Biochemist: The target is L-threonylcarbamoyladenylate synthase from Micromonosporaceae, paired with an 80-residue minibinder.

Target sequence: MKLIRPDELPLAIEALEAGELVVVPTRRWYMICANACDHVACARIYAGKGRPRSKSLAYILPSLGAADERFIMTPAAIQLASDFWPGDLAMILRWRDSEYAEQHLSVGVPNALVTLDSGLLGQLAGRSRVPIVATTANLSDPSKAFGPADHSSRG

Starting binder: EFRFRMEDQIENDPDLSDEEREELREEMEEVRRRILRSLGLDPDADDFEVGDSEDAMDGVDFTDPDAANAVYWGFGRRRR

Predicted starting complex, target first:
Amino acid sequence: MKLIRPDELPLAIEALEAGELVVVPTRRWYMICANACDHVACARIYAGKGRPRSKSLAYILPSLGAADERFIMTPAAIQLASDFWPGDLAMILRWRDSEYAEQHLSVGVPNALVTLDSGLLGQLAGRSRVPIVATTANLSDPSKAFGPADHSSRG
Amino acid sequence: EFRFRMEDQIENDPDLSDEEREELREEMEEVRRRILRSLGLDPDADDFEVGDSEDAMDGVDFTDPDAANAVYWGFGRRRR
Repeated sequence: MKLIRPDELPLAIEALEAGELVVVPTRRWYMICANACDHVACARIYAGKGRPRSKSLAYILPSLGAADERFIMTPAAIQLASDFWPGDLAMILRWRDSEYAEQHLSVGVPNALVTLDSGLLGQLAGRSRVPIVATTANLSDPSKAFGPADHSSRG
Repeated sequence: EFRFRMEDQIENDPDLSDEEREELREEMEEVRRRILRSLGLDPDADDFEVGDSEDAMDGVDFTDPDAANAVYWGFGRRRR
């Protein structure tokens, strides 16, 4: 698991595609990221945080077009996306295809917390060839975030 | 239909000064007004809330079909 500086995006993309976890700083949180299609990587996040499988990871959109492609977008959701994305807004949206959602996460849940981030996390998602999921990291000491690939010690 | 859950972090964070708390409240109220305007609703309405994304990930039942279309704010870090 690696904390990513802005000039290290290509390395982060390679790491995610290889099934590694990466830590990305955002304006509000450090975020632990995984390839959404990599069930082993996602399982490591859940285990590391003691997170119940009924709770989703945040889905970081690669583009605005992916929102409508993957999620049911009501007129209100479309308007909010138009006015706030890329940005800090997040929405709970229903997956358009629940079978697809099950393939992307280790738990089959019908909804996701979805955002199109305007910062480094958004750049990671937009440049990666794999879908990105993320959750917050409890970093009281950034050096602990650079330890082994498992963030479970904070639990 | 869109819901907000009050963010306890603003009121309960011992590392925030009174000035920082007030700035965050003002920022969140402006965010709320922007969202209401985007939806064509009265920006002074007092029955609309915007949730904190951290609270959503910890508290929402994502298996509940009624969870969809809730609005939340923020993955940026205000304090390190």

What does the site look like?

Structural biologist: It offers a strand edge from D88 to I92, a hydrophobic patch around A76, L80 and F84, and basic loops carrying R27, R28, R51 and K55. All structures and outcomes here come from computation, with no affinity measured.

Biochemist: With the starting binder as the baseline, what do F2->M and S53->E do?

Structural biologist: F2 rests on target A76 and L80, while S53 grazes target A90 and L113. Predicted affinity falls sharply. The mutant has no reliable placement, so contacts cannot show which change is responsible.

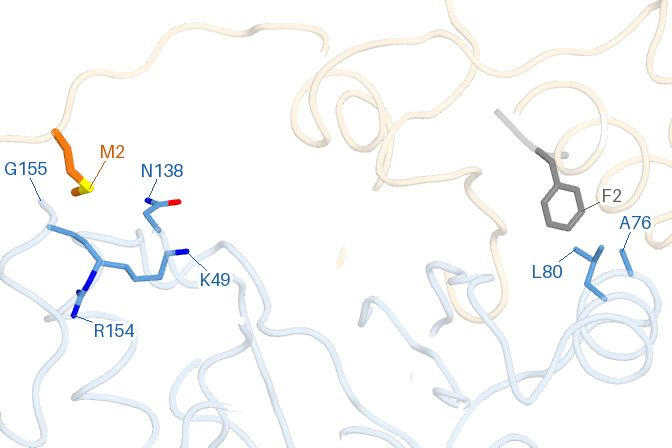
F2->M overlaid on the baseline pose near target A76 and L80, with the old side chain gray, the new one orange and target residues blue. These views use one predicted model apiece and draw its polar contacts as dashes; a bond that most other predictions lack is treated as absent in the text.

Biochemist: What about E7->Y with S38->Y?

Structural biologist: E7 has no lasting contact, and S38 hydrogen-bonds to target D83. The pair is expected to hurt badly, and no convincing pose emerges. Tyrosine may be too bulky at binder position 38, though neither change is isolated.

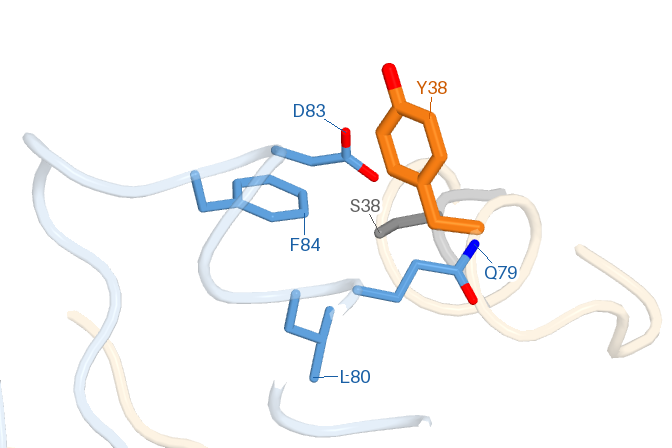
S38->Y beside target Q79, L80, D83 and F84.

Biochemist: And R34->Y with R78->I?

Structural biologist: R34 lies against target F84, and R78 brushes target R27 and R28. This mutant comes out behind in the prediction. Its pose is too uncertain to suggest why.

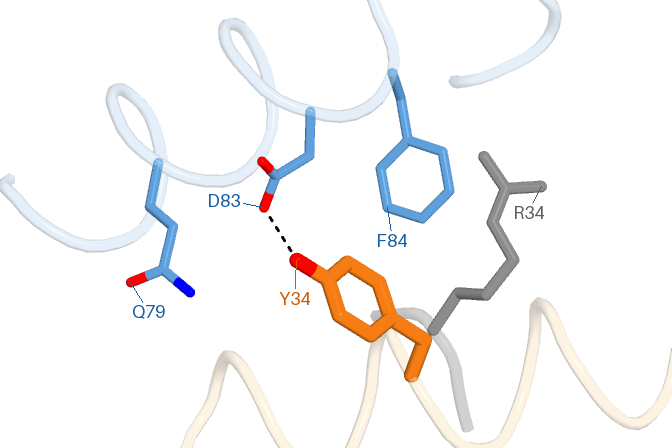
R34->Y near target Q79, D83 and F84.

Biochemist: How do E7->Q and I35->V fare?

Structural biologist: E7 lacks a steady partner, while I35 touches target F84 and L89. The pair is predicted to be neutral and is not kept. Q7 stays free and V35 meets target L80 and F84, so a smaller hydrophobic residue seems adequate.

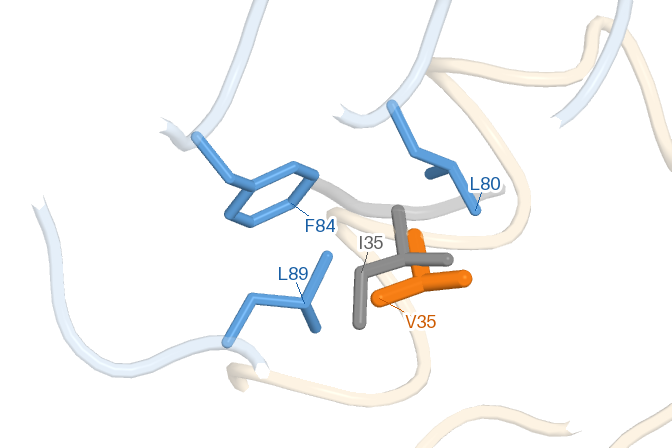
I35->V among target L80, F84 and L89.

Biochemist: What of D52->N and R78->P?

Structural biologist: D52 forms a salt bridge with target R28, and R78 skims target R27 and R28. Predicted affinity holds level, and the baseline stays. N52 loses the bridge and P78 leans on target R27, suggesting the bridge is dispensable or its loss is offset.

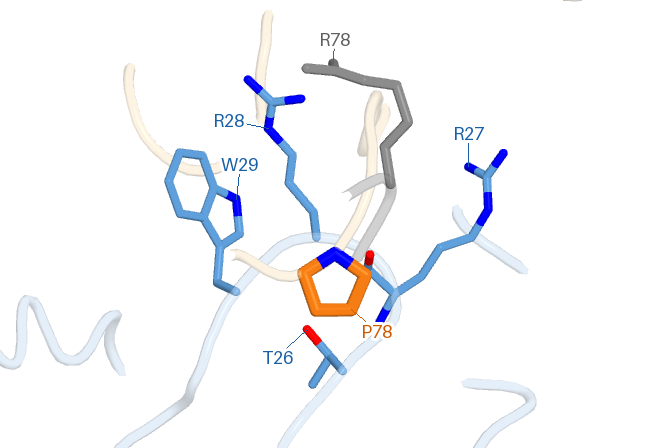
R78->P near target R27, R28 and W29, with the old binder overlaid on the new pose.

Biochemist: What happens with T63->S and A70->R?

Structural biologist: T63, in a loop, touches target V109, and A70 pairs its strand backbone with target I92. The predicted effect is positive, making this the baseline. S63 only grazes the target, while R70 keeps the pairing. Binder M57 and V71 gain contacts with target A58 and L80 respectively, but others vanish, so the cause is unclear.

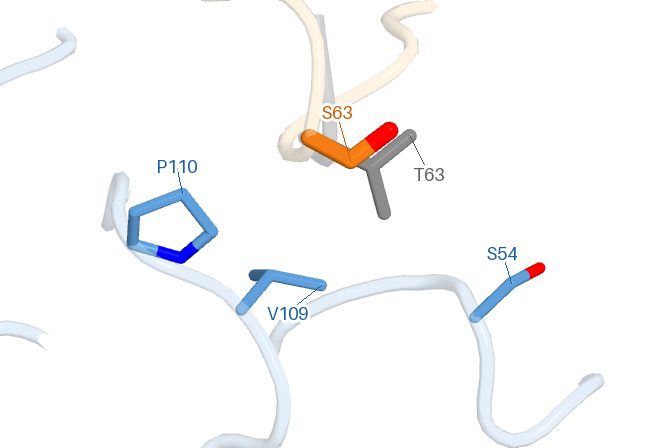
T63->S beside target S54, V109 and P110.

Biochemist: From there, S38->A and A67->L?

Structural biologist: S38 hydrogen-bonds to target D83 and touches F84, while A67 just reaches target I92 and N111. Predicted affinity falls. L67 settles against target I92, and A38 retains its packing but cannot make the hydrogen bond. The serine hydroxyl may therefore matter.

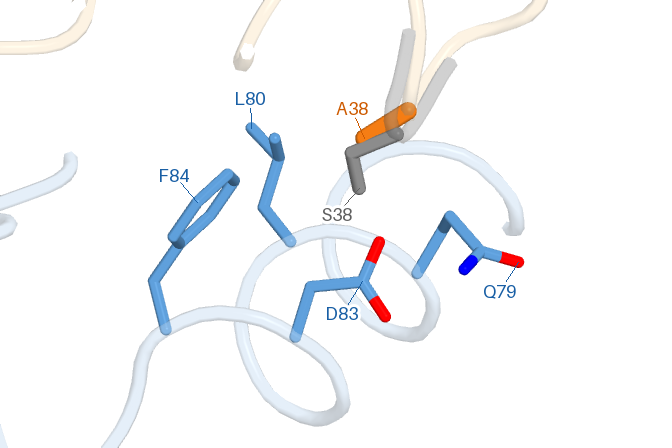
S38->A facing target D83 and F84.

Biochemist: And D52->E with N69->M?

Structural biologist: D52 has no stable partner in this baseline, and N69 pairs with the backbone of target I92. The combination is predicted to be deleterious. E52 bridges to target R28, and M69 adds packing against target A76, A77 and M91. However, binder D58 loses its salt bridge to target R51, and such losses elsewhere may outweigh the gains.

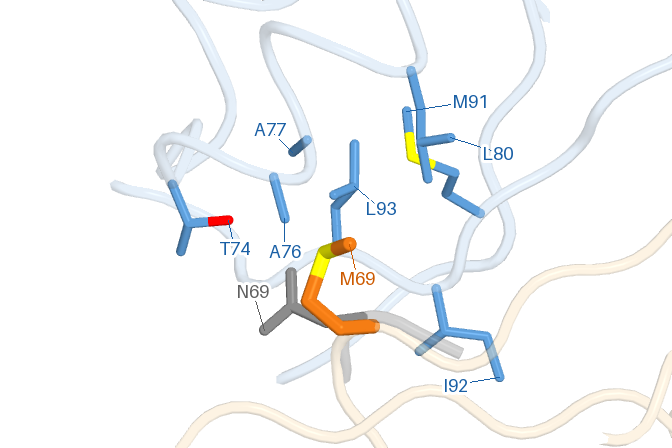
N69->M near target A76, A77, M91 and I92.

Biochemist: What about I35->V alongside Y72->R?

Structural biologist: I35 contacts target F84, while Y72 pairs with the backbone of target A90 and covers A90 and I92. The predicted effect is strongly negative, with no dependable pose. Since I35->V appears in an earlier neutral mutant, suspicion falls on placing arginine over a hydrophobic surface.

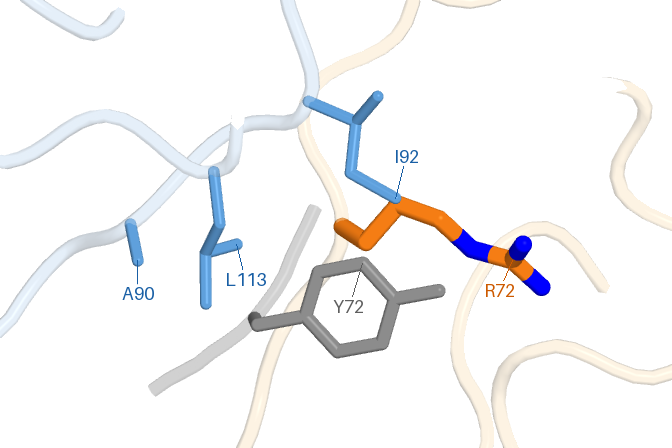
Y72->R overlaid on the baseline pose beside target A90, I92 and L113.

Biochemist: How about G76->Y and R78->N?

Structural biologist: G76 lightly touches target R28 and W29, and R78 now bonds to the R28 backbone and rests on W29. The prediction is essentially unchanged, so neither is adopted. Y76 lies against target R28 while N78 lets go, perhaps trading one tail contact for another.

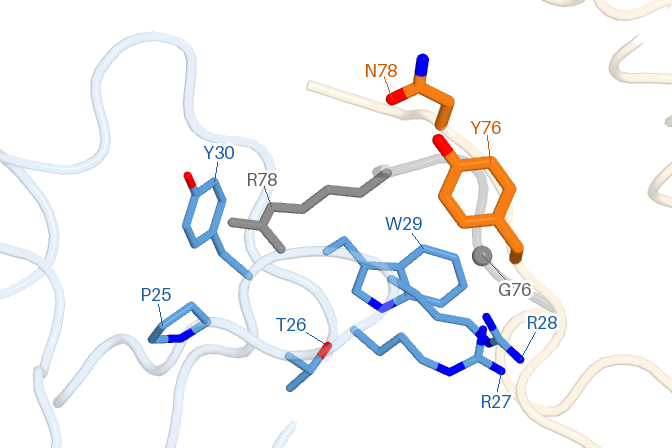
G76->Y and R78->N along target R27, R28 and W29.

Biochemist: What do S53->I and D58->E give?

Structural biologist: Both sit in the binder's third helix. S53 scarcely reaches target A90 and L113, while D58 bridges to target R51 and has a backbone hydrogen bond with K55. Predicted affinity rises, and both join the baseline. I53 packs against target A90, and E58 bridges to both R51 and K55. Added hydrophobic bulk and glutamate's longer reach could each contribute.

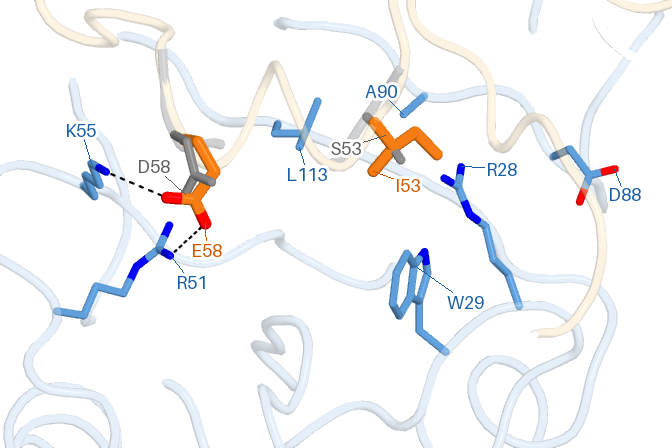
S53->I and D58->E with target R51, K55, A90 and L113.

Biochemist: And R34->V with W73->Y?

Structural biologist: Both original residues touch target F84, and W73 also meets target D88 and L89. The mutant comes out about even in the prediction, leaving the baseline in place. V34 still reaches F84, whereas Y73 keeps only D88 and L89. New packing by binder I35 and V71 may compensate.

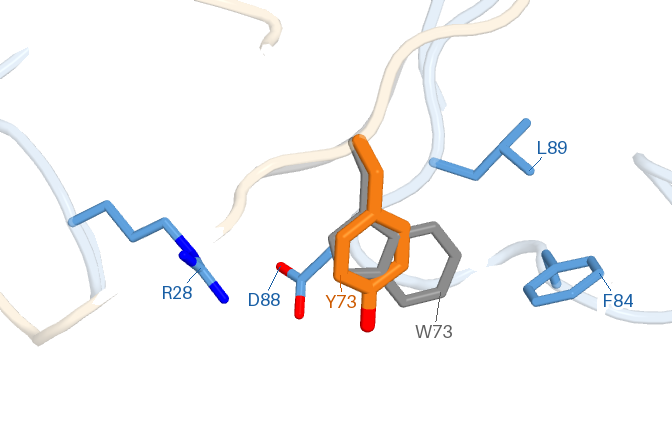
W73->Y near target F84, D88 and L89.

Biochemist: What follows from L39->F and F75->Y?

Structural biologist: L39 sits on target A76 and L80, and F75 has a backbone hydrogen bond with target R28. This mutant comes out far behind in the prediction. F39 keeps those neighbours, but Y75 loses the bond, the pose shifts, and binder S38 and Y72 lose some packing. Extra bulk at either position may displace the binder.

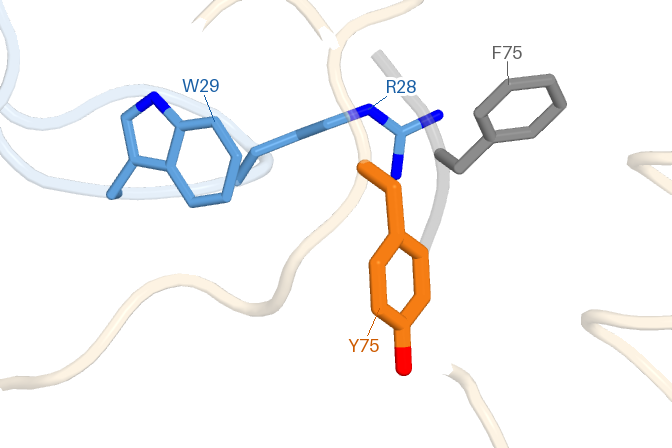
F75->Y beside target R28 and W29.

Biochemist: What about E54->P together with Y72->R?

Structural biologist: E54 leans on target W29, and Y72 on target A90 and I92. Predicted affinity falls steeply. P54 touches target W29 and T136, while R72 keeps its backbone pairing but trades target I92 for L113. Proline may strain the helix, yet both mutants carrying Y72->R fare very poorly, which suggests the ring matters.

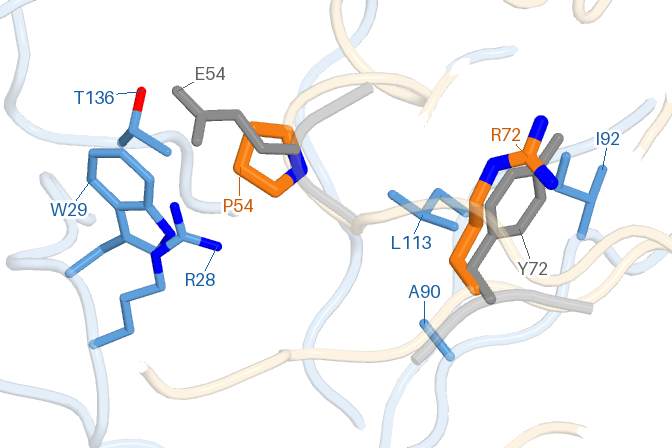
E54->P and Y72->R with target W29, A90, I92, L113 and T136.

Biochemist: And G74->D with R78->Y?

Structural biologist: G74 makes backbone hydrogen bonds with target R27 and D88, and R78 brushes target R27, R28 and Y30. The pair is expected to help and becomes the baseline. D74 keeps the D88 pairing and bridges to target R28, while Y78 has no persistent contact. The bridge plausibly outweighs repulsion from nearby D88, though the changes are not separated.

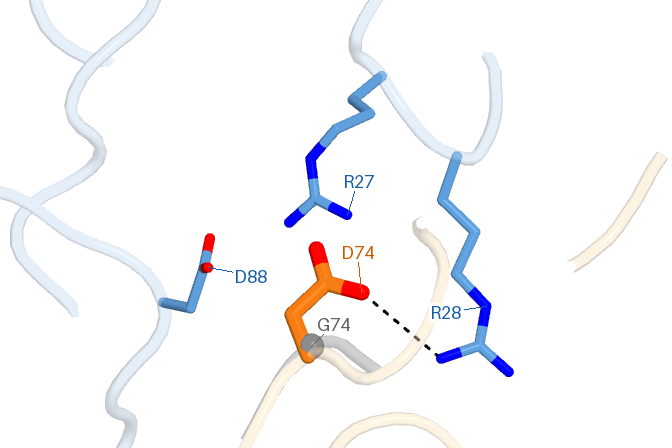
G74->D among target R27, R28 and D88.

Biochemist: How do M57->E and W73->F compare?

Structural biologist: M57 rests on target W29 and has a backbone hydrogen bond with R51, while W73 contacts target F84, D88 and L89. The predicted effect is negative. F73 keeps those partners and E57 hydrogen-bonds to target T135, but E57 leaves W29 and binder E58 loses its salt bridges. An adjacent acid may disturb that arrangement.

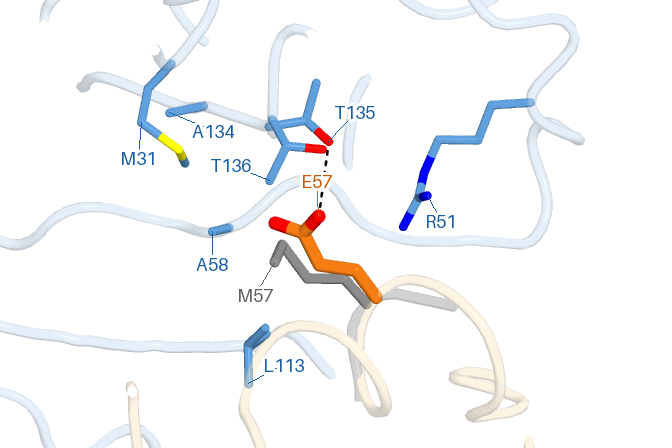
M57->E near target R51, L113 and T135.

Biochemist: Which design is best overall?

Structural biologist: The one carrying S53->I, D58->E, T63->S, A70->R, G74->D and R78->Y. It comes out far ahead of the start in the prediction, with a confidently modelled interface.

Final binder: EFRFRMEDQIENDPDLSDEEREELREEMEEVRRRILRSLGLDPDADDFEVGDIEDAMEGVDFSDPDAANRVYWDFGRYRR

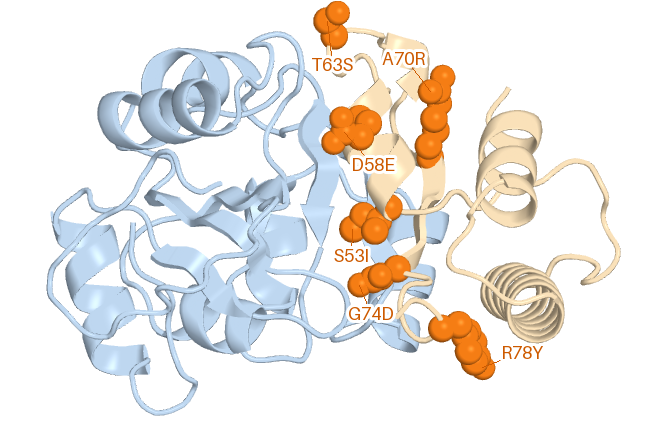
The final complex, with the target pale blue, the binder pale orange and side chains that differ from the start as orange spheres.

Biochemist: So what does this target want from a binder?

Structural biologist: The predictions favor a strand whose positions 69, 70, 72 and 74 pair with the backbone of target I92, A90 and D88, with aromatic residues at 72 and 73. Binder I35 and L39 cover the hydrophobic patch, the small S38 bonds to target D83, and binder F62 nestles against target I92 and L113. They also favor hydrophobic side chains at binder 53 and 57, and acids at 58 and 74 facing the basic loops.

Because the changes come in pairs, individual warnings are inferences. The predictions argue most against arginine at binder 72, and more tentatively against replacing F2 or S38, enlarging 39 or 75, proline at 54 and an acid at 57.